The target is a bacterial protein containing a SnoaL-like domain. The site spans helix, strand and loop, and mixes hydrophobic side chains with charged ones.

Target sequence: MPPEDIVAGQLAAYNRRDLEQFLSYYADPVRLCSFPSGEELADLSGPAFRPRYQALFESSPNLRATVSSRITLGDIVIDEELVTGFMGDRTIQAVAIYQVGPDKIERVWFVDRGLAARDQRREEQQ

Starting antibody Fv: VH: QVQLVQSGAEVKKPGASVKVSCKASGYNFFAHFINWMRQAPGQGLEWMGWILPLIEWTKYADKFQGRVTFTLDTSISTAYMELSRLRSDDTAVYYCAREDNKSQAFDYWGQGTLVTVSS VL: DVVMTQSPLSLPVTLGQPASISCRSSQSVLSDKGNNYLHWYLQKPGQSPQLLIYKASNRASGVPDRFSGSGSGTDFTLKISRVEAEDVGVYYCMQSLHFPYTFGQGTKLEIK

This is the structural model for those sequences.
């Protein structure tokens, strides 16, 4: 399956808040890291991955990610996302960099969460 | 049933650090921001920042940037605030509070922790 | 930073009489979705603050209906229709639309 199709599949599951289908697109364990530092996000990686996304989906019944830009090169997919319904009615902007193995996402980098989160106040104006 | 229980009062010398704990119970610890405030004696409330346990997302008010660190121990549903290089004007009661996701108001507060900084 | 200005800062009231507290923000706290992210807290003597009113006009759970909030944008009012002895304390408005979150100076309500 092409890397882009794997990433699109997990996004569709995310938008349905279908935890089991969402997890099915990820390696076990998956590594989630910040970009550019490369520091592993222990709160989202490995055994923490399931309970964290379970909490997100339960707390965010209107959660929806929309991709505004996608870049694909080899096993790398880069998505610019607008996420609405985050933790209530918050809207955040995110950039996710996926490293996709033969059939599963093996690693994700998020652009510095502080940069993505600096628009937290603006989301309340939309 | 929602409860935030803070650690006990502390007395510190200028230049030291203090770490205040906030143990949460009765709700999904991962799903709510924890905000930290302080209140100097006879003064109003001042917001210091937040942490979201879901993703360990921290935000600090500029005034405290570089001196304050928020951390978690998720195995015991506990948030921590550490303030370094203490000054006498850091003497205050420190509060943690849960943020309600929809309203962005603080619907539950800890009991407060008095930190006294004196020479 | 958004400055929240409360008036009056000291409010002596006769038991059973109404009270009114004003809060004014230096920038609008009305979101694009029509929500006023302005909240009121009461800090009773020796206690932590407690939420009274969220998003300008909504009473928090367990708050008596003698408390009401109104206003939009930059001007907000908390009203107590009949002050009771248990209402003594310091009232704070807070905005949570703009970073950093900011509180008013507080209004101390006392019984005459």
């Amino acid at each position: 399956m092409p890397p882009e199709d794997i990433v699109a599949g997990q996004l569709a599951a995310y938008n349905r808040r279908d935890l089991e289908q969402f997890l099915s697109y990820y390696a076990d364990p998956v590594r989630l890291c910040s970009f550019p530092s490369g520091e592993e996000l222990a709160d989202l990686s490995g055994p923490a991955f399931r309970p964290r996304y379970q909490a997100l989906f339960e707390s965010s019944p209107n959660l929806r990610a929309t991709v505004s830009s996608r870049i694909t090169l080899g096993d790398i997919v880069i998505d610019e996302e607008l996420v609405t319904g985050f933790m209530g009615d918050r809207t955040i902007q995110a950039v996710a960099i996926y490293q996709v193995g033969p059939d599963k996402i093996e690693r994700v980098w998020f652009v510095d969460r502080g940069l993505a989160a600096r628009d937290q106040r603006r989301e309340e104006q939309q | 049933q929602v409860q935030l229980v803070q650690s006990g009062a502390e007395v510190k010398k200028p230049g030291a650090s203090v770490k205040v704990s906030c143990k949460a119970s009765g709700y999904n610890f991962f799903a709510h921001f924890i905000n930290w405030m302080r209140q100097a004696p006879g003064q109003g409330l001042e917001w210091m920042g937040w942490i979201l346990p879901l993703i360990e997302w921290t935000k600090y008010a500029d005034k405290f940037q570089g001196r304050v660190t928020f951390t978690l121990d998720t195995s015991i549903s506990t948030a921590y605030m550490e303030l370094s290089r203490l000054r006498s004007d850091d003497t205050a009661v420190y509060y943690c509070a849960r943020e309600d996701n929809k309203s962005q108001a603080f619907d539950y507060w800890g009991q407060g922790t008095l930190v006294t900084v004196s020479s | 930073d958004v400055v929240m200005t409360q008036s009056p800062l000291s409010l002596p009231v006769t038991l059973g009489q109404p009270a009114s507290i004003s809060c004014r923000s230096s920038q609008s706290v009305l979101s694009d979705k029509g929500n006023n992210y302005l909240h009121w807290y009461l800090q009773k003597p020796g206690q932590s603050p407690q939420l009274l009113i969220y998003k300008a006009s909504n009473r928090a759970s367990g708050v008596p209906d003698r408390f009401s909030g109104s206003g939009s944008g930059t001007d907000f009012t908390l009203k107590i229709s009949r002050v009771e002895a248990e209402d003594v304390g310091v009232y704070y408005c807070m905005q949570s639309l703009h970073f950093p979150y900011t509180f008013g100076q507080g209004t101390k309500l006392e019984i005459k």

Antibody residues are marked HC (heavy chain) or LC (light chain) and numbered sequentially along each chain; unmarked residues belong to the target. Every structure and binding effect here is a computed, presumably reasonable guess, and none has been measured.

## Trial 1: Two lysines

HC Lys102 has no steady contact, and LC Lys33 only grazes Asp89, so what does HC K102S + LC K33E do?

The prediction is essentially unchanged, and the start remains the running best. The pose shifts, HC Ser102 brushes Gly88, and LC Glu33 sits near the similarly charged Asp89. Both positions seem peripheral.

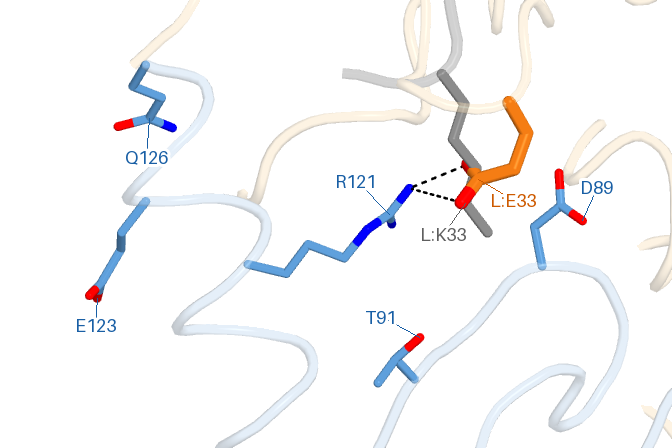
LC K33E near Asp89 and Thr91, with the old side chain gray, the new one orange and target residues blue. Throughout, dashed lines are the polar contacts of just the one model drawn; only those that persist from model to model count as bonds in the text.

## Trial 2: Two phenylalanines

HC Ala31 lightly touches Ala55, Ser59 and Met87, while HC Asn101 rests on Met87. How does HC A31F + HC N101F fare?

It scores far below the running best, with no reliable pose. The rings may crowd the surface around Met87, though neither can be blamed alone.

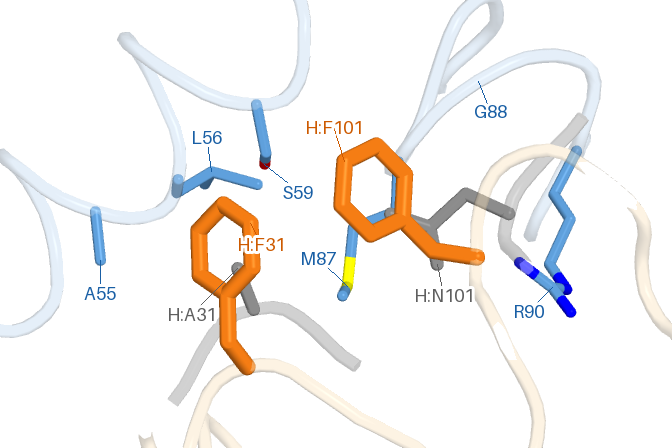
HC A31F + HC N101F beside Ala55, Ser59 and Met87.

## Trial 3: A ring and an acid

What follows from HC F30L + HC E56N, which replaces a phenylalanine lying against Arg52 and a glutamate against Asp43?

The predicted effect is positive, and both mutations enter the running best. HC Leu30 contacts Pro51, Arg52 and Ala55, while HC Asn56 has no steady partner. Relief of acid–acid repulsion, a closer fit to the helix, or both could explain the gain.

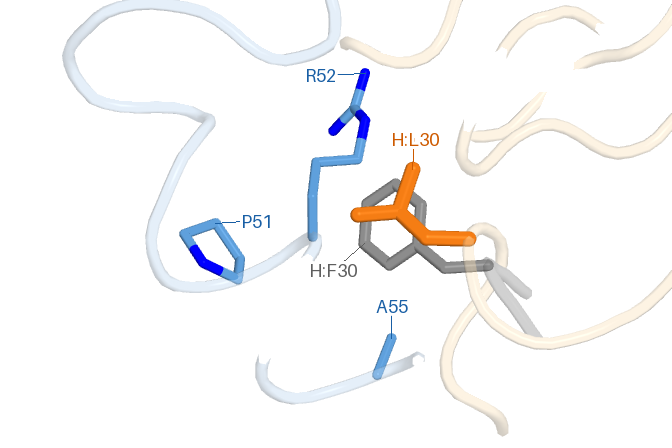
HC F30L beside Pro51, Arg52 and Ala55.

## Trial 4: Two aspartates

HC Phe33 leans on Arg90. HC Leu54 touches Arg52, Leu56 and Phe86, with a backbone hydrogen bond to Arg52. Does HC F33D + HC L54D suit these arginine neighbors?

The pair underperforms badly in silico and yields no trustworthy pose. Opposite charge probably cannot replace the packing of large nonpolar side chains.

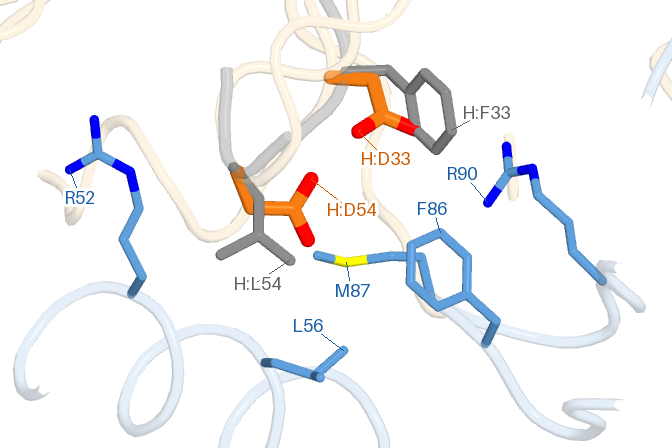
HC F33D + HC L54D laid onto the earlier pose, near Arg52, Phe86 and Arg90.

## Trial 5: Small polar side chains

With HC Phe33 against Arg90 and HC Trp57 against Ile92 and Arg113, what comes of HC F33D + HC W57S?

The predicted effect is strongly negative, again without a dependable pose. Losing two aromatic surfaces is the likely cause, although HC F33D, shared with the previous trial, might suffice.

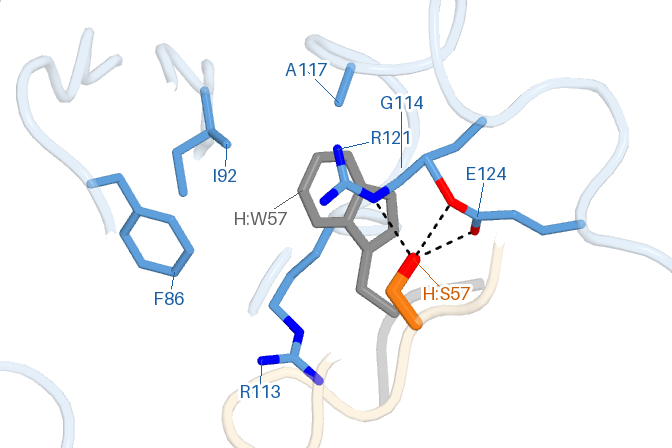
HC W57S near Phe86, Ile92 and Arg113.

## Trial 6: Tyrosine at the helix

HC Leu30 spans Pro51, Arg52 and Ala55. Does HC L30Y make a difference?

It scores level with the running best, so leucine stays. Tyrosine keeps Pro51 and Arg52 but loses Ala55, suggesting some freedom in how this helix is covered.

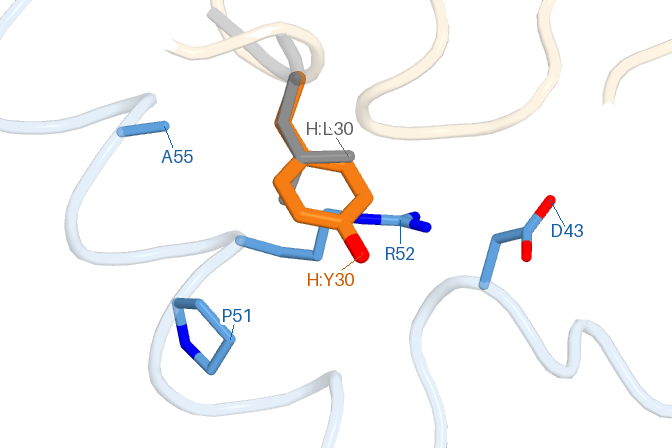
HC L30Y beside Pro51, Arg52 and Ala55.

## Trial 7: From branch to ring

What happens when HC I55F replaces the isoleucine lying against Leu44 and Arg113?

The variant far outperforms the running best in silico and takes its place. In a shifted pose, HC Phe55 contacts Leu44 and Phe86, HC Trp57 also reaches Phe86, and LC Phe99 leaves Arg121. An aromatic cluster around Phe86 plausibly buries more hydrophobic surface.

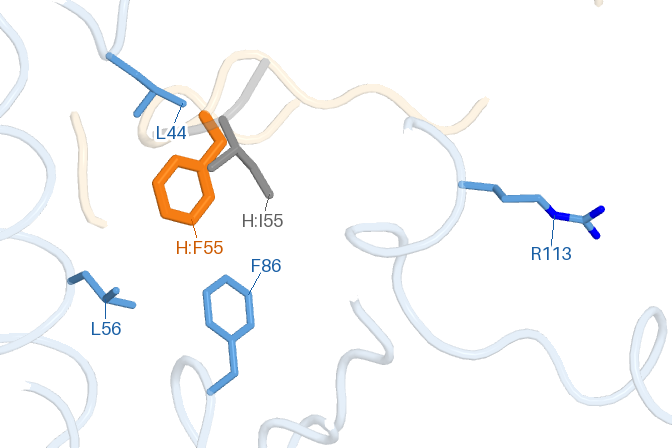
HC I55F among Leu44, Phe86 and Arg113.

## Trial 8: Methionine beside methionine

HC Asn101 sits against Met87. Does that nonpolar neighbor favor HC N101M?

The mutation scores below the running best. HC Met101 still meets Met87, but the pose moves, perhaps to accommodate the longer side chain.

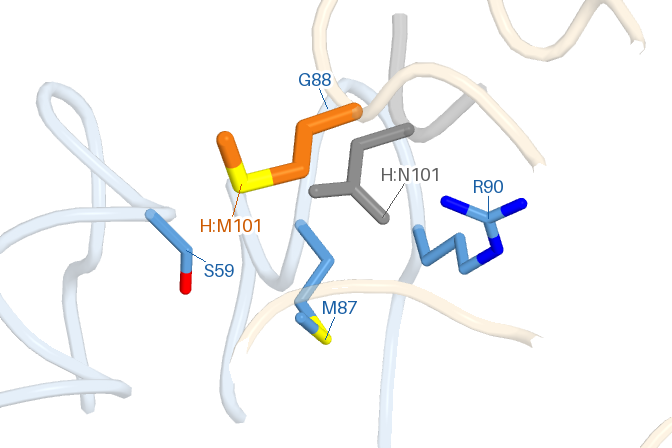
HC N101M near Met87 and Arg90.

## Trial 9: A single ring and a lysine

HC Trp57 now covers Phe86 and Ile92, and HC Asn101 touches Met87. Where does HC W57F + HC N101K land?

It scores far below the running best. HC Lys101 keeps Met87, but HC Phe57 only skims Phe86 and Phe110. The pose shifts and, despite new contacts elsewhere, HC Leu54 loses Phe86 and HC Leu30 loses Ala55. The hydrophobic cluster appears to loosen.

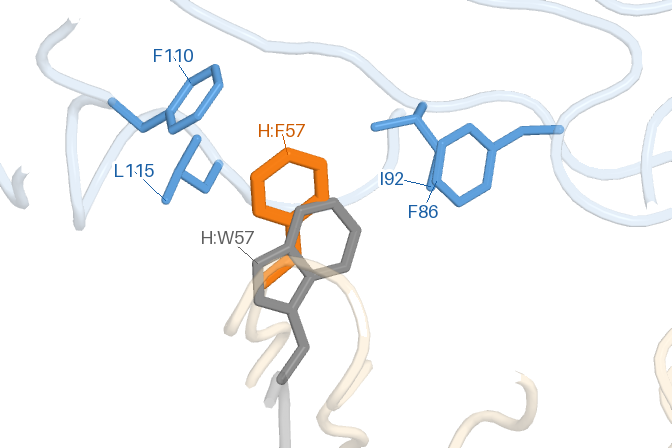
HC W57F near Phe86, Ile92 and Phe110.

## Trial 10: Aspartate and isoleucine

What does HC L54D + HC W57I do, given that the leucine contacts Arg52, Ala55, Leu56 and Phe86, and the tryptophan Phe86 and Ile92?

Its predicted effect is sharply negative. In a different pose, HC Ile57 retains both partners, while HC Asp54 forms a salt bridge with Arg52 but gives up the nonpolar contacts. The ion pair seems poor compensation for them.

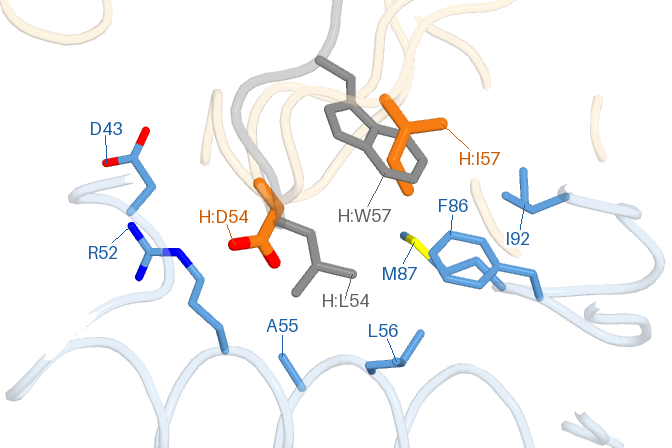
HC L54D + HC W57I near Arg52, Phe86 and Ile92.

## Trial 11: Leucine and glutamate

HC Ala31 just reaches Ala55, Ser59 and Met87, and HC Trp57 rests on Phe86 and Ile92. How does HC A31L + HC W57E compare?

It underperforms in silico. HC Leu31 presses on Ala55, HC Glu57 merely brushes Gly114 and Leu115, and the shifted pose separates HC Leu30 from Ala55 and HC Leu54 from Phe86. Either the added bulk or the missing ring could be responsible.

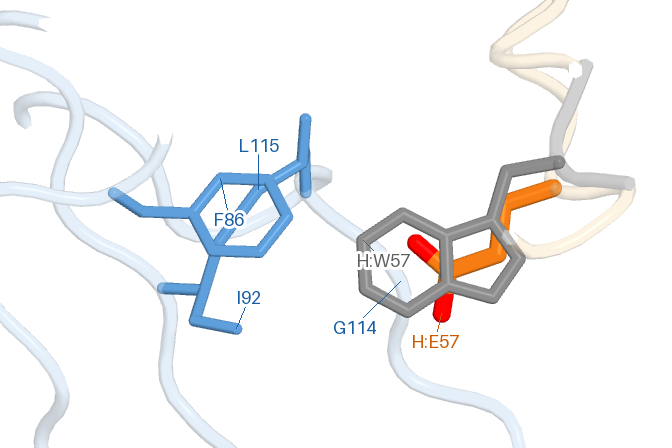
HC W57E near Phe86, Ile92, Gly114 and Leu115.

## Trial 12: An acid on each chain

HC Lys102 grazes Gly88, and LC Phe99 now lacks a steady partner. What should we expect from HC K102D + LC F99E?

The pair scores above the running best and is carried forward. HC Asp102 still grazes Gly88, and LC Glu99 lies near another acid, Asp119. These contacts do not explain the gain.

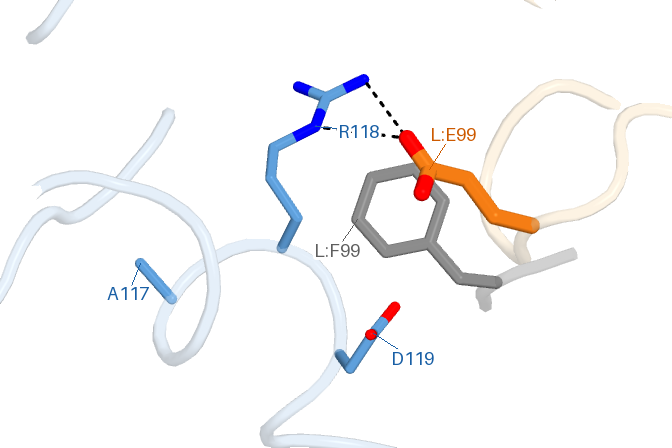
LC F99E near Ala117, Arg118 and Asp119.

## Trial 13: Phenylalanine and tyrosine

HC Leu30 meets Pro51, Arg52 and Ala55, while HC Trp57 now spans Phe86, Ile92, Arg113 and Gly114. How does HC L30F + HC W57Y perform?

The predicted effect is negative. HC Phe30 holds only Arg52, and HC Tyr57 turns to Leu115. A single ring probably cannot cover what tryptophan's fused rings do.

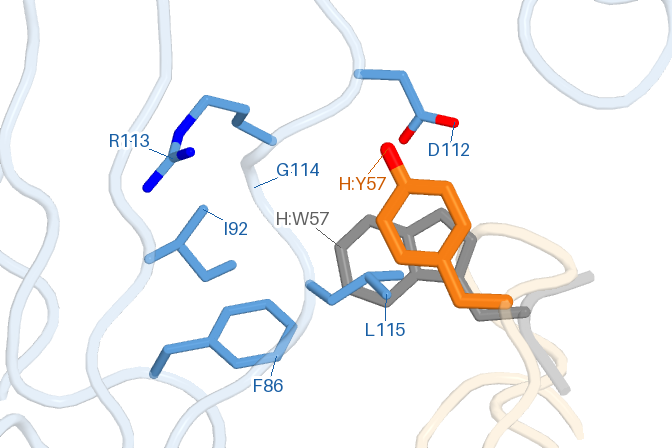
HC W57Y near Phe86, Ile92 and Leu115.

## Trial 14: Leucine and histidine

HC Ala31 skims Ala55, Ser59 and Met87; HC Asn101 touches Met87 and now has a backbone hydrogen bond to Arg90. What does HC A31L + HC N101H bring?

The variant underperforms heavily in silico. HC Leu31 contacts Ala55 and HC His101 keeps Met87, but the hydrogen bond disappears. As the pose shifts, HC Leu30, HC Phe33 and HC Leu54 each lose a partner, suggesting that the larger residues displace their neighbors.

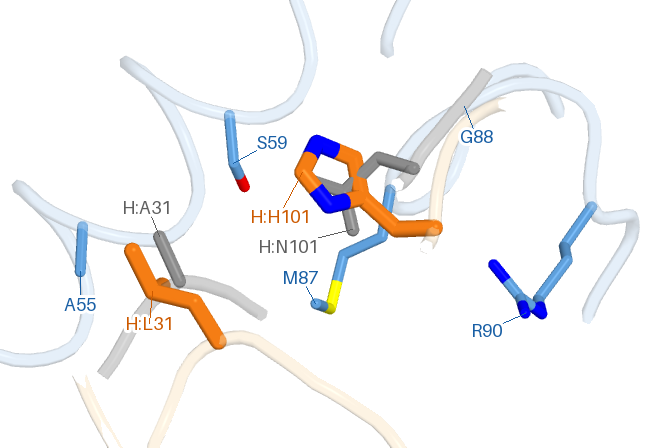
HC A31L + HC N101H beside Ala55, Met87 and Arg90.

## Trial 15: Valine and tyrosine

With HC Leu30 on Pro51, Arg52 and Ala55, and HC Trp57 on Phe86, Ile92, Arg113 and Gly114, what results from HC L30V + HC W57Y?

It scores far below the running best. HC Val30 reaches only Arg52, and HC Tyr57 has no stable contact. HC Phe33 also loses Met87 and HC Leu54 loses Phe86, so shrinking both side chains seems to unsettle the surrounding packing.

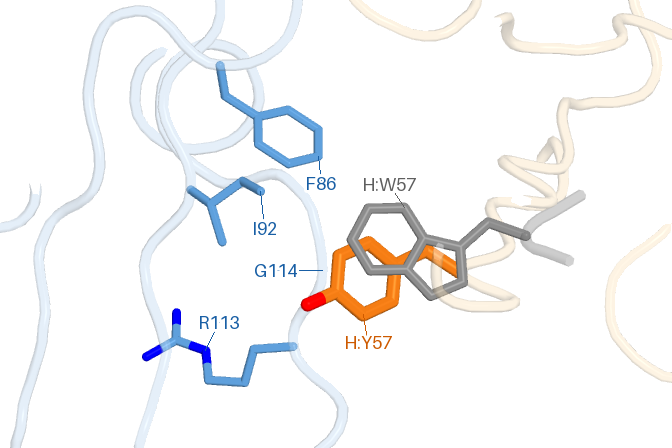
HC W57Y near Phe86, Ile92, Arg113 and Gly114.

## What this target wants

The best design overall carries HC F30L + HC I55F + HC E56N + HC K102D + LC F99E and scores far above the start, with a confidently predicted interface.

Its sequence: VH: QVQLVQSGAEVKKPGASVKVSCKASGYNFLAHFINWMRQAPGQGLEWMGWILPLFNWTKYADKFQGRVTFTLDTSISTAYMELSRLRSDDTAVYYCAREDNDSQAFDYWGQGTLVTVSS VL: DVVMTQSPLSLPVTLGQPASISCRSSQSVLSDKGNNYLHWYLQKPGQSPQLLIYKASNRASGVPDRFSGSGSGTDFTLKISRVEAEDVGVYYCMQSLHEPYTFGQGTKLEIK

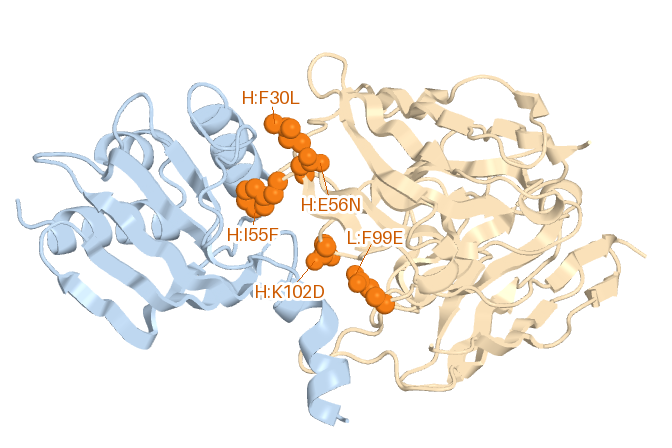
The final complex, with the target pale blue, the binder pale orange and the mutated side chains as orange spheres.

The predictions favor a hydrophobic second heavy-chain binding loop gathered around Phe86: leucines at HC 52 and HC 54, phenylalanine at HC 55 and tryptophan at HC 57. Only HC I55F shows its benefit in isolation, but every variant lacking the tryptophan underperforms. Leucine or tyrosine suits HC 30 against the helix, and a neutral HC 56 avoids repelling Asp43.

Around Met87 and Arg90, the modelled interface uses aromatic HC Phe33, compact HC Asn101 and a salt bridge from HC Glu99 to Arg90. HC Lys59 pairs with Asp119, and LC Tyr37 hydrogen-bonds to Asp89.

Although the evidence comes mostly from paired mutations, the predictions disfavor larger residues at HC 31 and HC 101, smaller ones at HC 57, and aspartate at HC 33 or HC 54, even beside a target arginine.